Engineer: How does an antibody grip a site where greasy helical side chains lie beside exposed arginines and acids? It has to cover the hydrocarbon without stranding the charges. The target is the addiction module toxin RelE from Rhodospirillales.

Target sequence: MTIVETRAFISRAADLMDEDDRDALKTMLAADPECGAVMRGTGGVRKVRVALQGRGKSGGARVVYYYRNEAMPLFLLTVFAKTEKDNLSRAERNDLAALVQVLVDTYGKRP

Starting Fv: VH: QVQLVQSGAEVKKPGASVKVSCKAFGYTFGIHETHWVRQAPGQGLEWVGWILTIFGIINYAQKFQGRVTMTRDTSISTAYMELSRLRSDDTAVYYCARDNIVINALDIWGQGTMVTVSS VL: DIQMTQSPSSVSASVGDRVTIACRASESVGNSLNWYQQRPGKAPQLLIYAASSLYSGVPSRFSGSGSGTDFTLTINSLQPEDFATYYCQQTVADIDTFGGGTKLEIK

Predicted structure:
Amino acid sequence: MTIVETRAFISRAADLMDEDDRDALKTMLAADPECGAVMRGTGGVRKVRVALQGRGKSGGARVVYYYRNEAMPLFLLTVFAKTEKDNLSRAERNDLAALVQVLVDTYGKRP
Amino acid sequence: QVQLVQSGAEVKKPGASVKVSCKAFGYTFGIHETHWVRQAPGQGLEWVGWILTIFGIINYAQKFQGRVTMTRDTSISTAYMELSRLRSDDTAVYYCARDNIVINALDIWGQGTMVTVSS
Amino acid sequence: DIQMTQSPSSVSASVGDRVTIACRASESVGNSLNWYQQRPGKAPQLLIYAASSLYSGVPSRFSGSGSGTDFTLTINSLQPEDFATYYCQQTVADIDTFGGGTKLEIK
């Protein structure tokens, strides 16, 4: 499985996750890429909770990612601390749907 | 046509602020990073920072931390860079550029905005 | 910050020549390296991304190579429009830095 980290994900993960947390995330998603819940109105963007072990922070983080099928990479889109945000606004969900369309148009296979 | 169009040239005195605009056409503004890069006369390119609207993420080069503010207005697909406490060595052409999320490279550049700081 | 060093700072060449421009990073950037061309009085234009991938519409006489810390841009059979300044850029993580540039002049 190919996992692509966007610059947005890298930027936020640098504050929230150490290398072990990031490795655990990638291992989890490689084993079950559909483990996160689909967020309504995003065109299939998923959210999954991860524990934070190496930063001393209590609680966890929520990782936002896109996975369609094995014909294209899994995209890590962003991460935020559990206490920062509980849900995305309608505008944020609309932007994610637009991003999904770009990813599908660029990486989506056609037989 | 995909393009970035910047506001016009500015002449400022030391200690003032300048705000440069960058309007996007022909692509979904909020899902690509908008970068700011400057170039002093006869000099190379210097990265200032970037903003990504979809997640509200902003990064500044350390040199500009505390003097630069990057904002945007998604309703008009426009990015802004404001630089405060101007000094003569801030005289440069300021470019905005799209970092294409697919390729991670600055594939569309604005025409540049000359900012002249003179006493 | 990652420092990018370009060499040479300038080079003189004739139409038809083959030119190689070097870019060195102070620490590994993997393949996160781009090349730009800037003609006098113009904004930069993307040539190469991800060390070796040719951007759409860029002539095949341009090529990029390298990984880690050492990268090259090669221009085969120079044309009149290739006399410009060339910049490398690293994009590791959430920071960017540019090389100092290499000015390619007509001999």

Analyst: Every structure and change in binding here is a computed prediction, not a measurement. Numbering runs sequentially along each chain, with no antibody scheme. Initially, heavy I31, I54, F55 and I101 lie against the target helix carrying L96 and L99, while heavy E33, heavy D99 and light D96 form salt bridges with target R7. Each trial modifies the best design so far, called the reference.

Engineer: Heavy I31 touches target A98, L99 and V102, and heavy I101 touches target L99. What does heavy I31P/I101T do to predicted affinity?

Analyst: Predicted affinity holds about steady, and the reference stays. Proline keeps target A98 and L99, threonine keeps target L99, and heavy H35 meets target R7, though a backbone hydrogen bond to target Y107 goes. These compact side chains seem tolerated together.

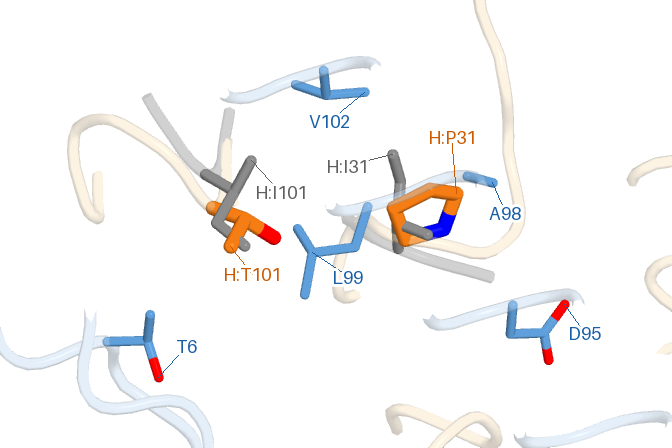
Heavy I31P/I101T near target T6, D95, A98, L99 and V102, with old side chains gray, new ones orange and target residues blue. These views use one predicted model apiece and draw its polar contacts as dashes; the text goes by what most predictions agree on, which may be fewer bonds.

Engineer: Heavy I54 rests on target D95, L96 and L99, the last shared with heavy I101. How should heavy I54L/I101V rank?

Analyst: Far above the reference in predicted binding, so both mutations carry forward. Leucine keeps only target L96, valine touches target T6 and L99, and heavy N104 gains a hydrogen bond to the target E5 backbone. The bond to target Y107 is lost. The altered shapes may let the loops settle better, but neither mutation can be credited alone.

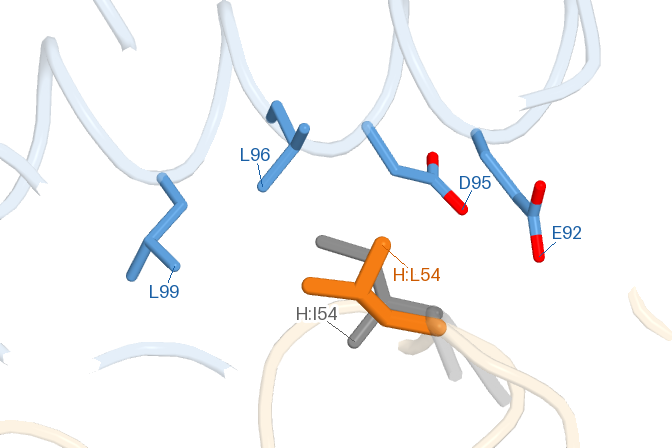
Heavy I54L beside target E92, D95, L96 and L99.

Engineer: Heavy L54 touches target L96, heavy F55 covers target A8, T78 and L96, and heavy N104 meets target E5 and R7. Is heavy L54R/F55W/N104H better, worse or a tie?

Analyst: Worse, by a large predicted margin. No reliable bound arrangement emerges, so there are no new contacts to read. Extra charge and bulk near target L96 could be responsible, as could replacing the hydrogen-bonding asparagine.

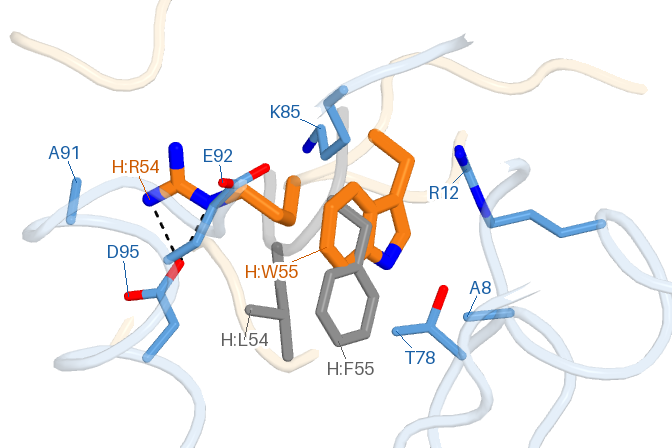
Heavy L54R/F55W with target residues including A8, R12, T78, E92 and D95.

Engineer: Any binding penalty from heavy F55V alone, replacing that ring against target A8, T78 and L96?

Analyst: Yes, a large predicted penalty, and the antibody's placement becomes uncertain. Valine is hydrophobic too, so the position probably needs phenylalanine's reach and flat face to span those separate stretches of the target.

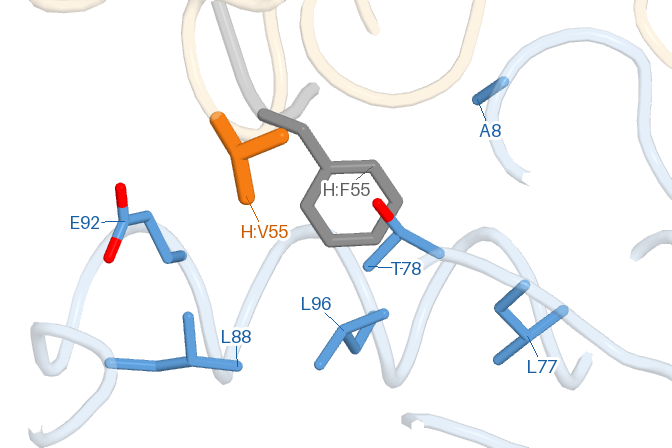
Heavy F55V among target A8, L77, T78, L88, E92 and L96.

Engineer: Heavy I31 now lies along target D95, A98, L99 and V102. Is heavy I31M expected to keep, gain or lose binding?

Analyst: Likely to lose binding, and heavily. Methionine retains all those neighbours except target D95, which hardly explains so large a drop. A long, flexible chain may fit the helix surface less snugly than branched isoleucine.

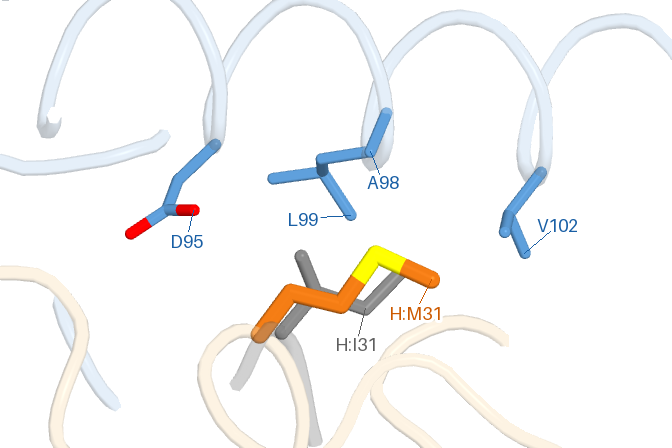
Heavy I31M against target D95, A98, L99 and V102.

Engineer: Heavy W50 contacts target R7 and S11, heavy I57 contacts target A8 and R12, and heavy V101 contacts target T6 and L99. How does heavy W50L/I57R/V101G fare?

Analyst: It fares far worse in the prediction, with no dependable docking geometry. Two positions give up packing surface, and the new arginine could repel target R12. Their shares of the loss can't be separated.

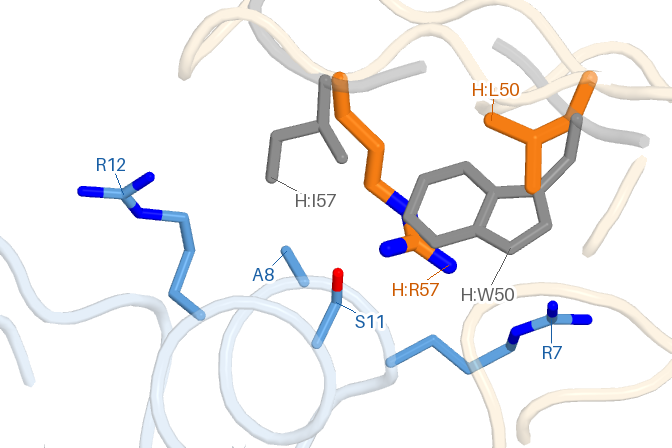
Heavy W50L/I57R near target R7, A8, S11 and R12.

Engineer: Light D94 sits against target S11. How does predicted affinity change with light D94A?

Analyst: Predicted affinity rises, and this becomes the reference. Alanine still touches target S11. The aspartate has no salt bridge to the target, so removing it plausibly saves the cost of stripping water from an unpaired charge.

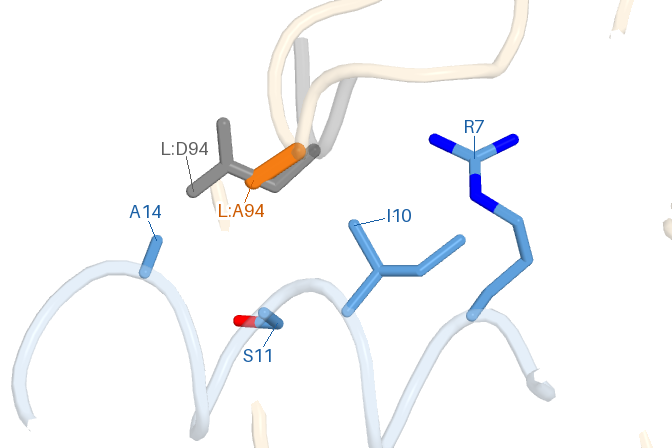
Light D94A beside target R7, I10, S11 and A14.

Engineer: Here heavy F55 touches target A8, T78 and E92, heavy V102 touches target L103 and Y107, and light A93 has a backbone hydrogen bond to target R7. Where does heavy F55N/V102L with light A93Y rank?

Analyst: Far below the reference, as predicted binding goes. Asparagine finds no lasting partner, leucine keeps only target Y107, and tyrosine reaches target A14. Light V92 gains a backbone hydrogen bond to target R22, suggesting a shifted antibody. Losing the heavy F55 ring is a plausible cause, though it isn't isolated here.

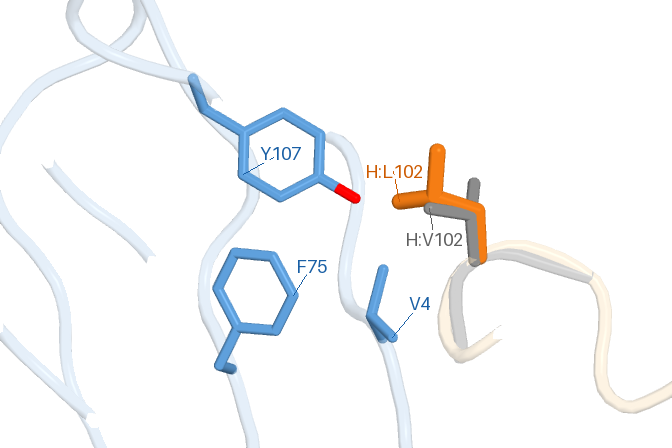
Heavy V102L near target V4, F75 and Y107, with the old binder laid onto the new pose.

Engineer: Heavy I57 leans on target A8 and R12. Would you tag heavy I57Y better, worse or a tie?

Analyst: Worse, by prediction. Tyrosine keeps both neighbours and adds a hydrogen bond to target T78. However, heavy F55 leaves target A8, and target R7 loses heavy W50 and light A93 while gaining light T91. The new bond probably doesn't repay the disturbance caused by a larger ring.

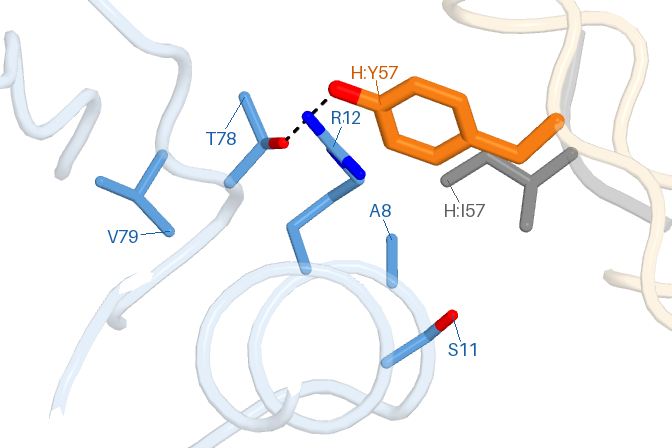
Heavy I57Y among target A8, S11, R12, T78 and V79.

Engineer: Heavy I31 lines the helix around target L99, heavy F55 spans target A8, T78 and E92, and light V92 grazes target I10. Any penalty from heavy I31M/F55V with light V92W?

Analyst: Yes, a large predicted penalty, and the complex has no trustworthy arrangement. Each heavy mutation is already costly alone. The tryptophan doesn't rescue them, and its own effect remains unknown.

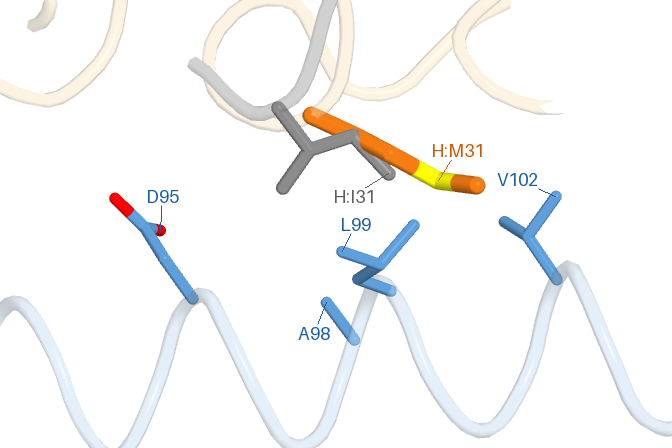
Heavy I31M near target D95, A98, L99 and V102, with the variant laid onto the earlier design's pose.

Engineer: Heavy W50 covers target R7 and S11, while heavy L52 only brushes target A8. Should heavy W50Y/L52Y keep, gain or lose binding?

Analyst: It is expected to lose a great deal. Heavy Y50 hydrogen-bonds to target S11 and heavy Y52 rests on target A8. Target R7 gains a salt bridge with heavy E33 but loses its packing against heavy positions 50 and 104. Tryptophan's broad face may matter more than the added polar bonds, although crowding by heavy Y52 is also possible.

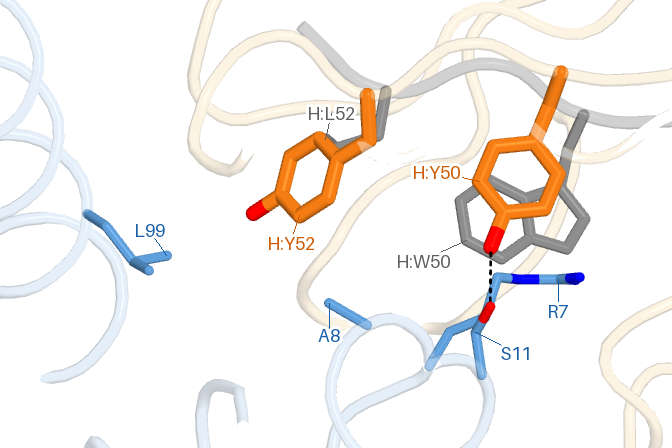
Heavy W50Y/L52Y beside target R7, A8, S11 and L99.

Engineer: Heavy G30 has no consistent target contact, and heavy T53 just skims target D95. How does heavy G30T/T53S fare?

Analyst: It fares better in the prediction, and both mutations join the reference. Heavy T30 hydrogen-bonds to target D95, while heavy S53 has no regular partner on the target. Giving that carboxylate a hydroxyl partner is a reasonable explanation, but the serine may contribute indirectly.

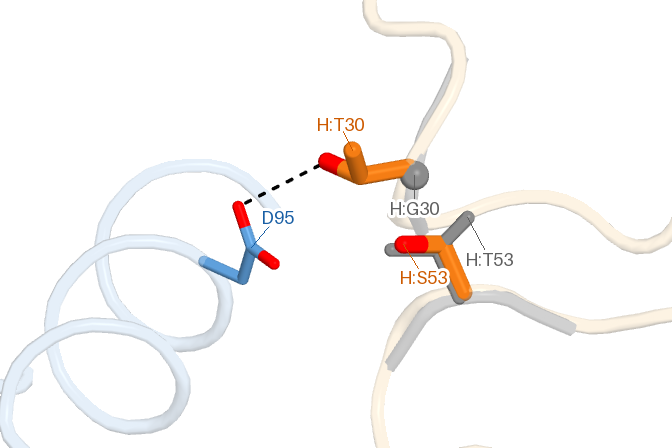
Heavy G30T/T53S with target D95.

Engineer: Heavy V101 nestles against target T6 and L99. What happens to predicted affinity with heavy V101Q?

Analyst: Predicted affinity falls. Glutamine makes only glancing contact with either residue. Contacts around target R7 rearrange, heavy I31 leaves target V102, and heavy F55 leaves target E92. A long polar side chain seems less suited to this spot than a short branched one.

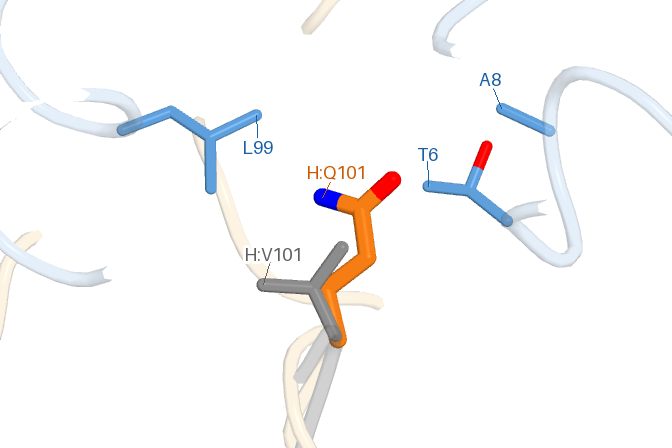
Heavy V101Q near target T6, A8 and L99.

Engineer: Heavy G56 makes no stable target contact, heavy V102 touches target Y107, and light A93 grazes target R7 and I10. How should heavy G56S/V102L with light A93V rank?

Analyst: Above the reference in predicted binding, so all three carry forward. Leucine lies across target V102, L103 and T106, serine brushes target R12, and light V93 makes a backbone hydrogen bond to target R7. Light T91 also meets that arginine, while heavy V101 leaves target L99. Leucine's reach may help, but it also appears in the much poorer variant containing heavy F55N, so the credit belongs to the combination.

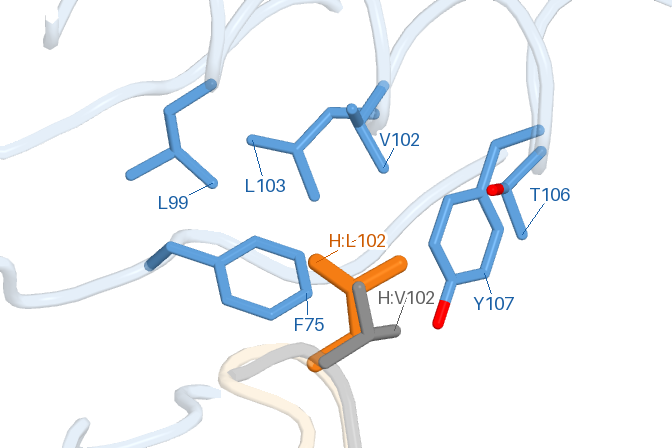
Heavy V102L among target F75, L99, V102, L103, T106 and Y107.

Engineer: Heavy E33 and W50 both touch target R7, the latter also target S11, and heavy I57 meets target A8 and R12. Is heavy E33Q/W50E/I57W better, worse or a tie?

Analyst: Predicted to be far worse. Glutamine stays against target R7, glutamate forms a salt bridge with it, and the new tryptophan lies on target S11 and R12. Heavy F55 loses target A8 and its backbone hydrogen bond to target R12, and heavy N59 loses its bond to target S11. Another charge pair apparently can't offset the disruption.

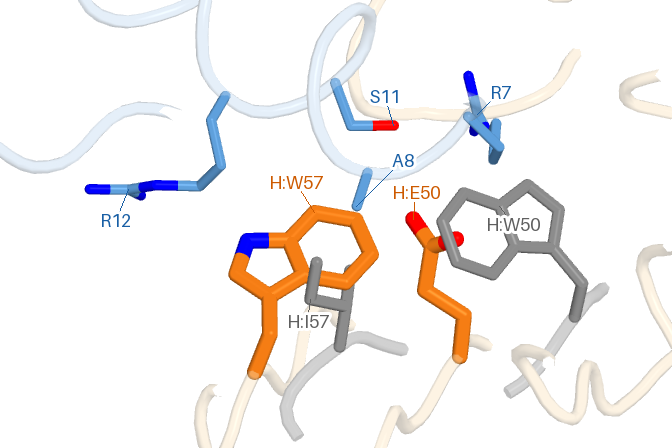
Heavy W50E/I57W beside target R7, A8, S11 and R12.

Engineer: Heavy I31 currently contacts target D95, A98 and L99. Any binding penalty from heavy I31Y?

Analyst: Yes, a predicted penalty. Tyrosine keeps target A98 and L99, but heavy L102 comes away from target V102 and T106. The ring may hold the neighbouring loop off the helix, consistent with methionine also being too long here.

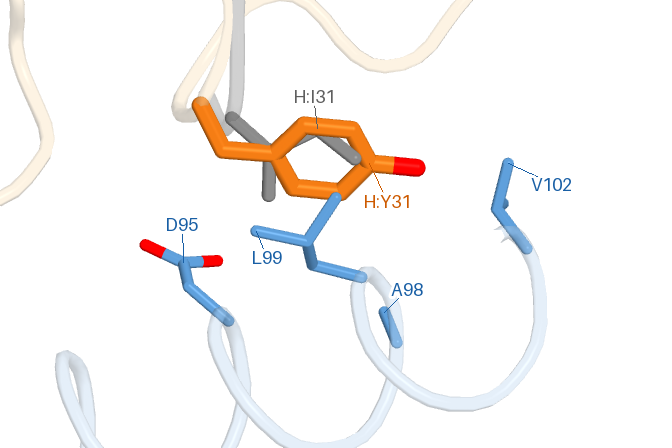
Heavy I31Y against target D95, A98, L99 and V102.

Engineer: Heavy D99 forms a salt bridge with target R7, and light T91 rests against the same arginine. Is heavy D99Y with light T91E expected to keep, gain or lose binding?

Analyst: Likely to lose binding, by a wide computed margin. Tyrosine touches target R7 without pairing its charge, and light E91 offers it a backbone hydrogen bond. Heavy E33 gains a salt bridge there, but heavy V101 and L102 lose target T6 and L103, respectively. Acid placement probably matters, though neither mutation is tried alone.

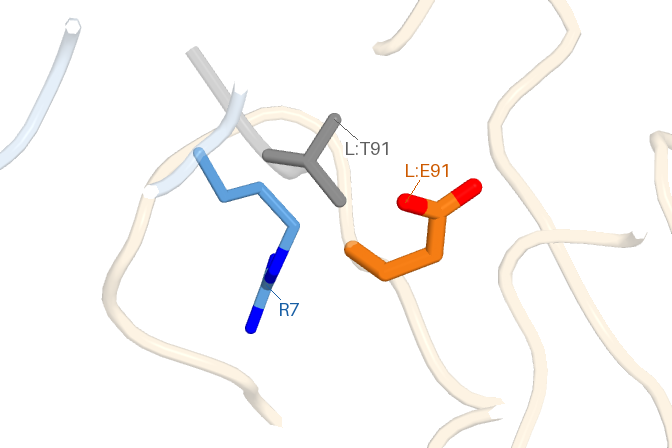
Light T91E with target R7.

Engineer: Which design ranks best overall?

Analyst: The one carrying heavy G30T/T53S/I54L/G56S/I101V/V102L and light A93V/D94A. Its predicted binding is far better than the starting design's, and its interface is modelled with confidence.

Final Fv: VH: QVQLVQSGAEVKKPGASVKVSCKAFGYTFTIHETHWVRQAPGQGLEWVGWILSLFSIINYAQKFQGRVTMTRDTSISTAYMELSRLRSDDTAVYYCARDNVLINALDIWGQGTMVTVSS VL: DIQMTQSPSSVSASVGDRVTIACRASESVGNSLNWYQQRPGKAPQLLIYAASSLYSGVPSRFSGSGSGTDFTLTINSLQPEDFATYYCQQTVVAIDTFGGGTKLEIK

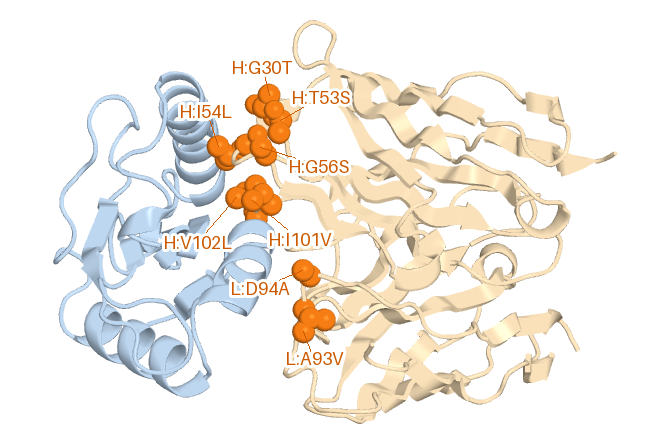
The whole final complex, with the target pale blue, the binder pale orange and side chains that differ from the start as orange spheres.

Engineer: What does this target want from a binder?

Analyst: The predictions favor enclosing target R7 with acids at heavy 99 and light 96, a broad tryptophan at heavy 50, and backbone hydrogen bonds from light 93 and 94. At light 94, small, neutral alanine is preferred to aspartate.

They also favor closely sized hydrophobic side chains: phenylalanine at heavy 55, isoleucine at heavy 31 and 57, and valine at heavy 101, each supported by a single mutation. Leucines at heavy 54 and 102, and threonine at heavy 30 facing target D95, are supported only in combinations. Heavy N59 and N104 supply hydrogen bonds to target S11 and the E5 backbone.

The predictions argue against removing the heavy F55 ring, lengthening heavy 31, putting a bulky ring at heavy 57 or placing a long polar chain at heavy 101. Combinations replacing heavy W50 or D99 also rank poorly. An extra hydrogen bond or salt bridge is not expected to pay when it costs the surrounding packing.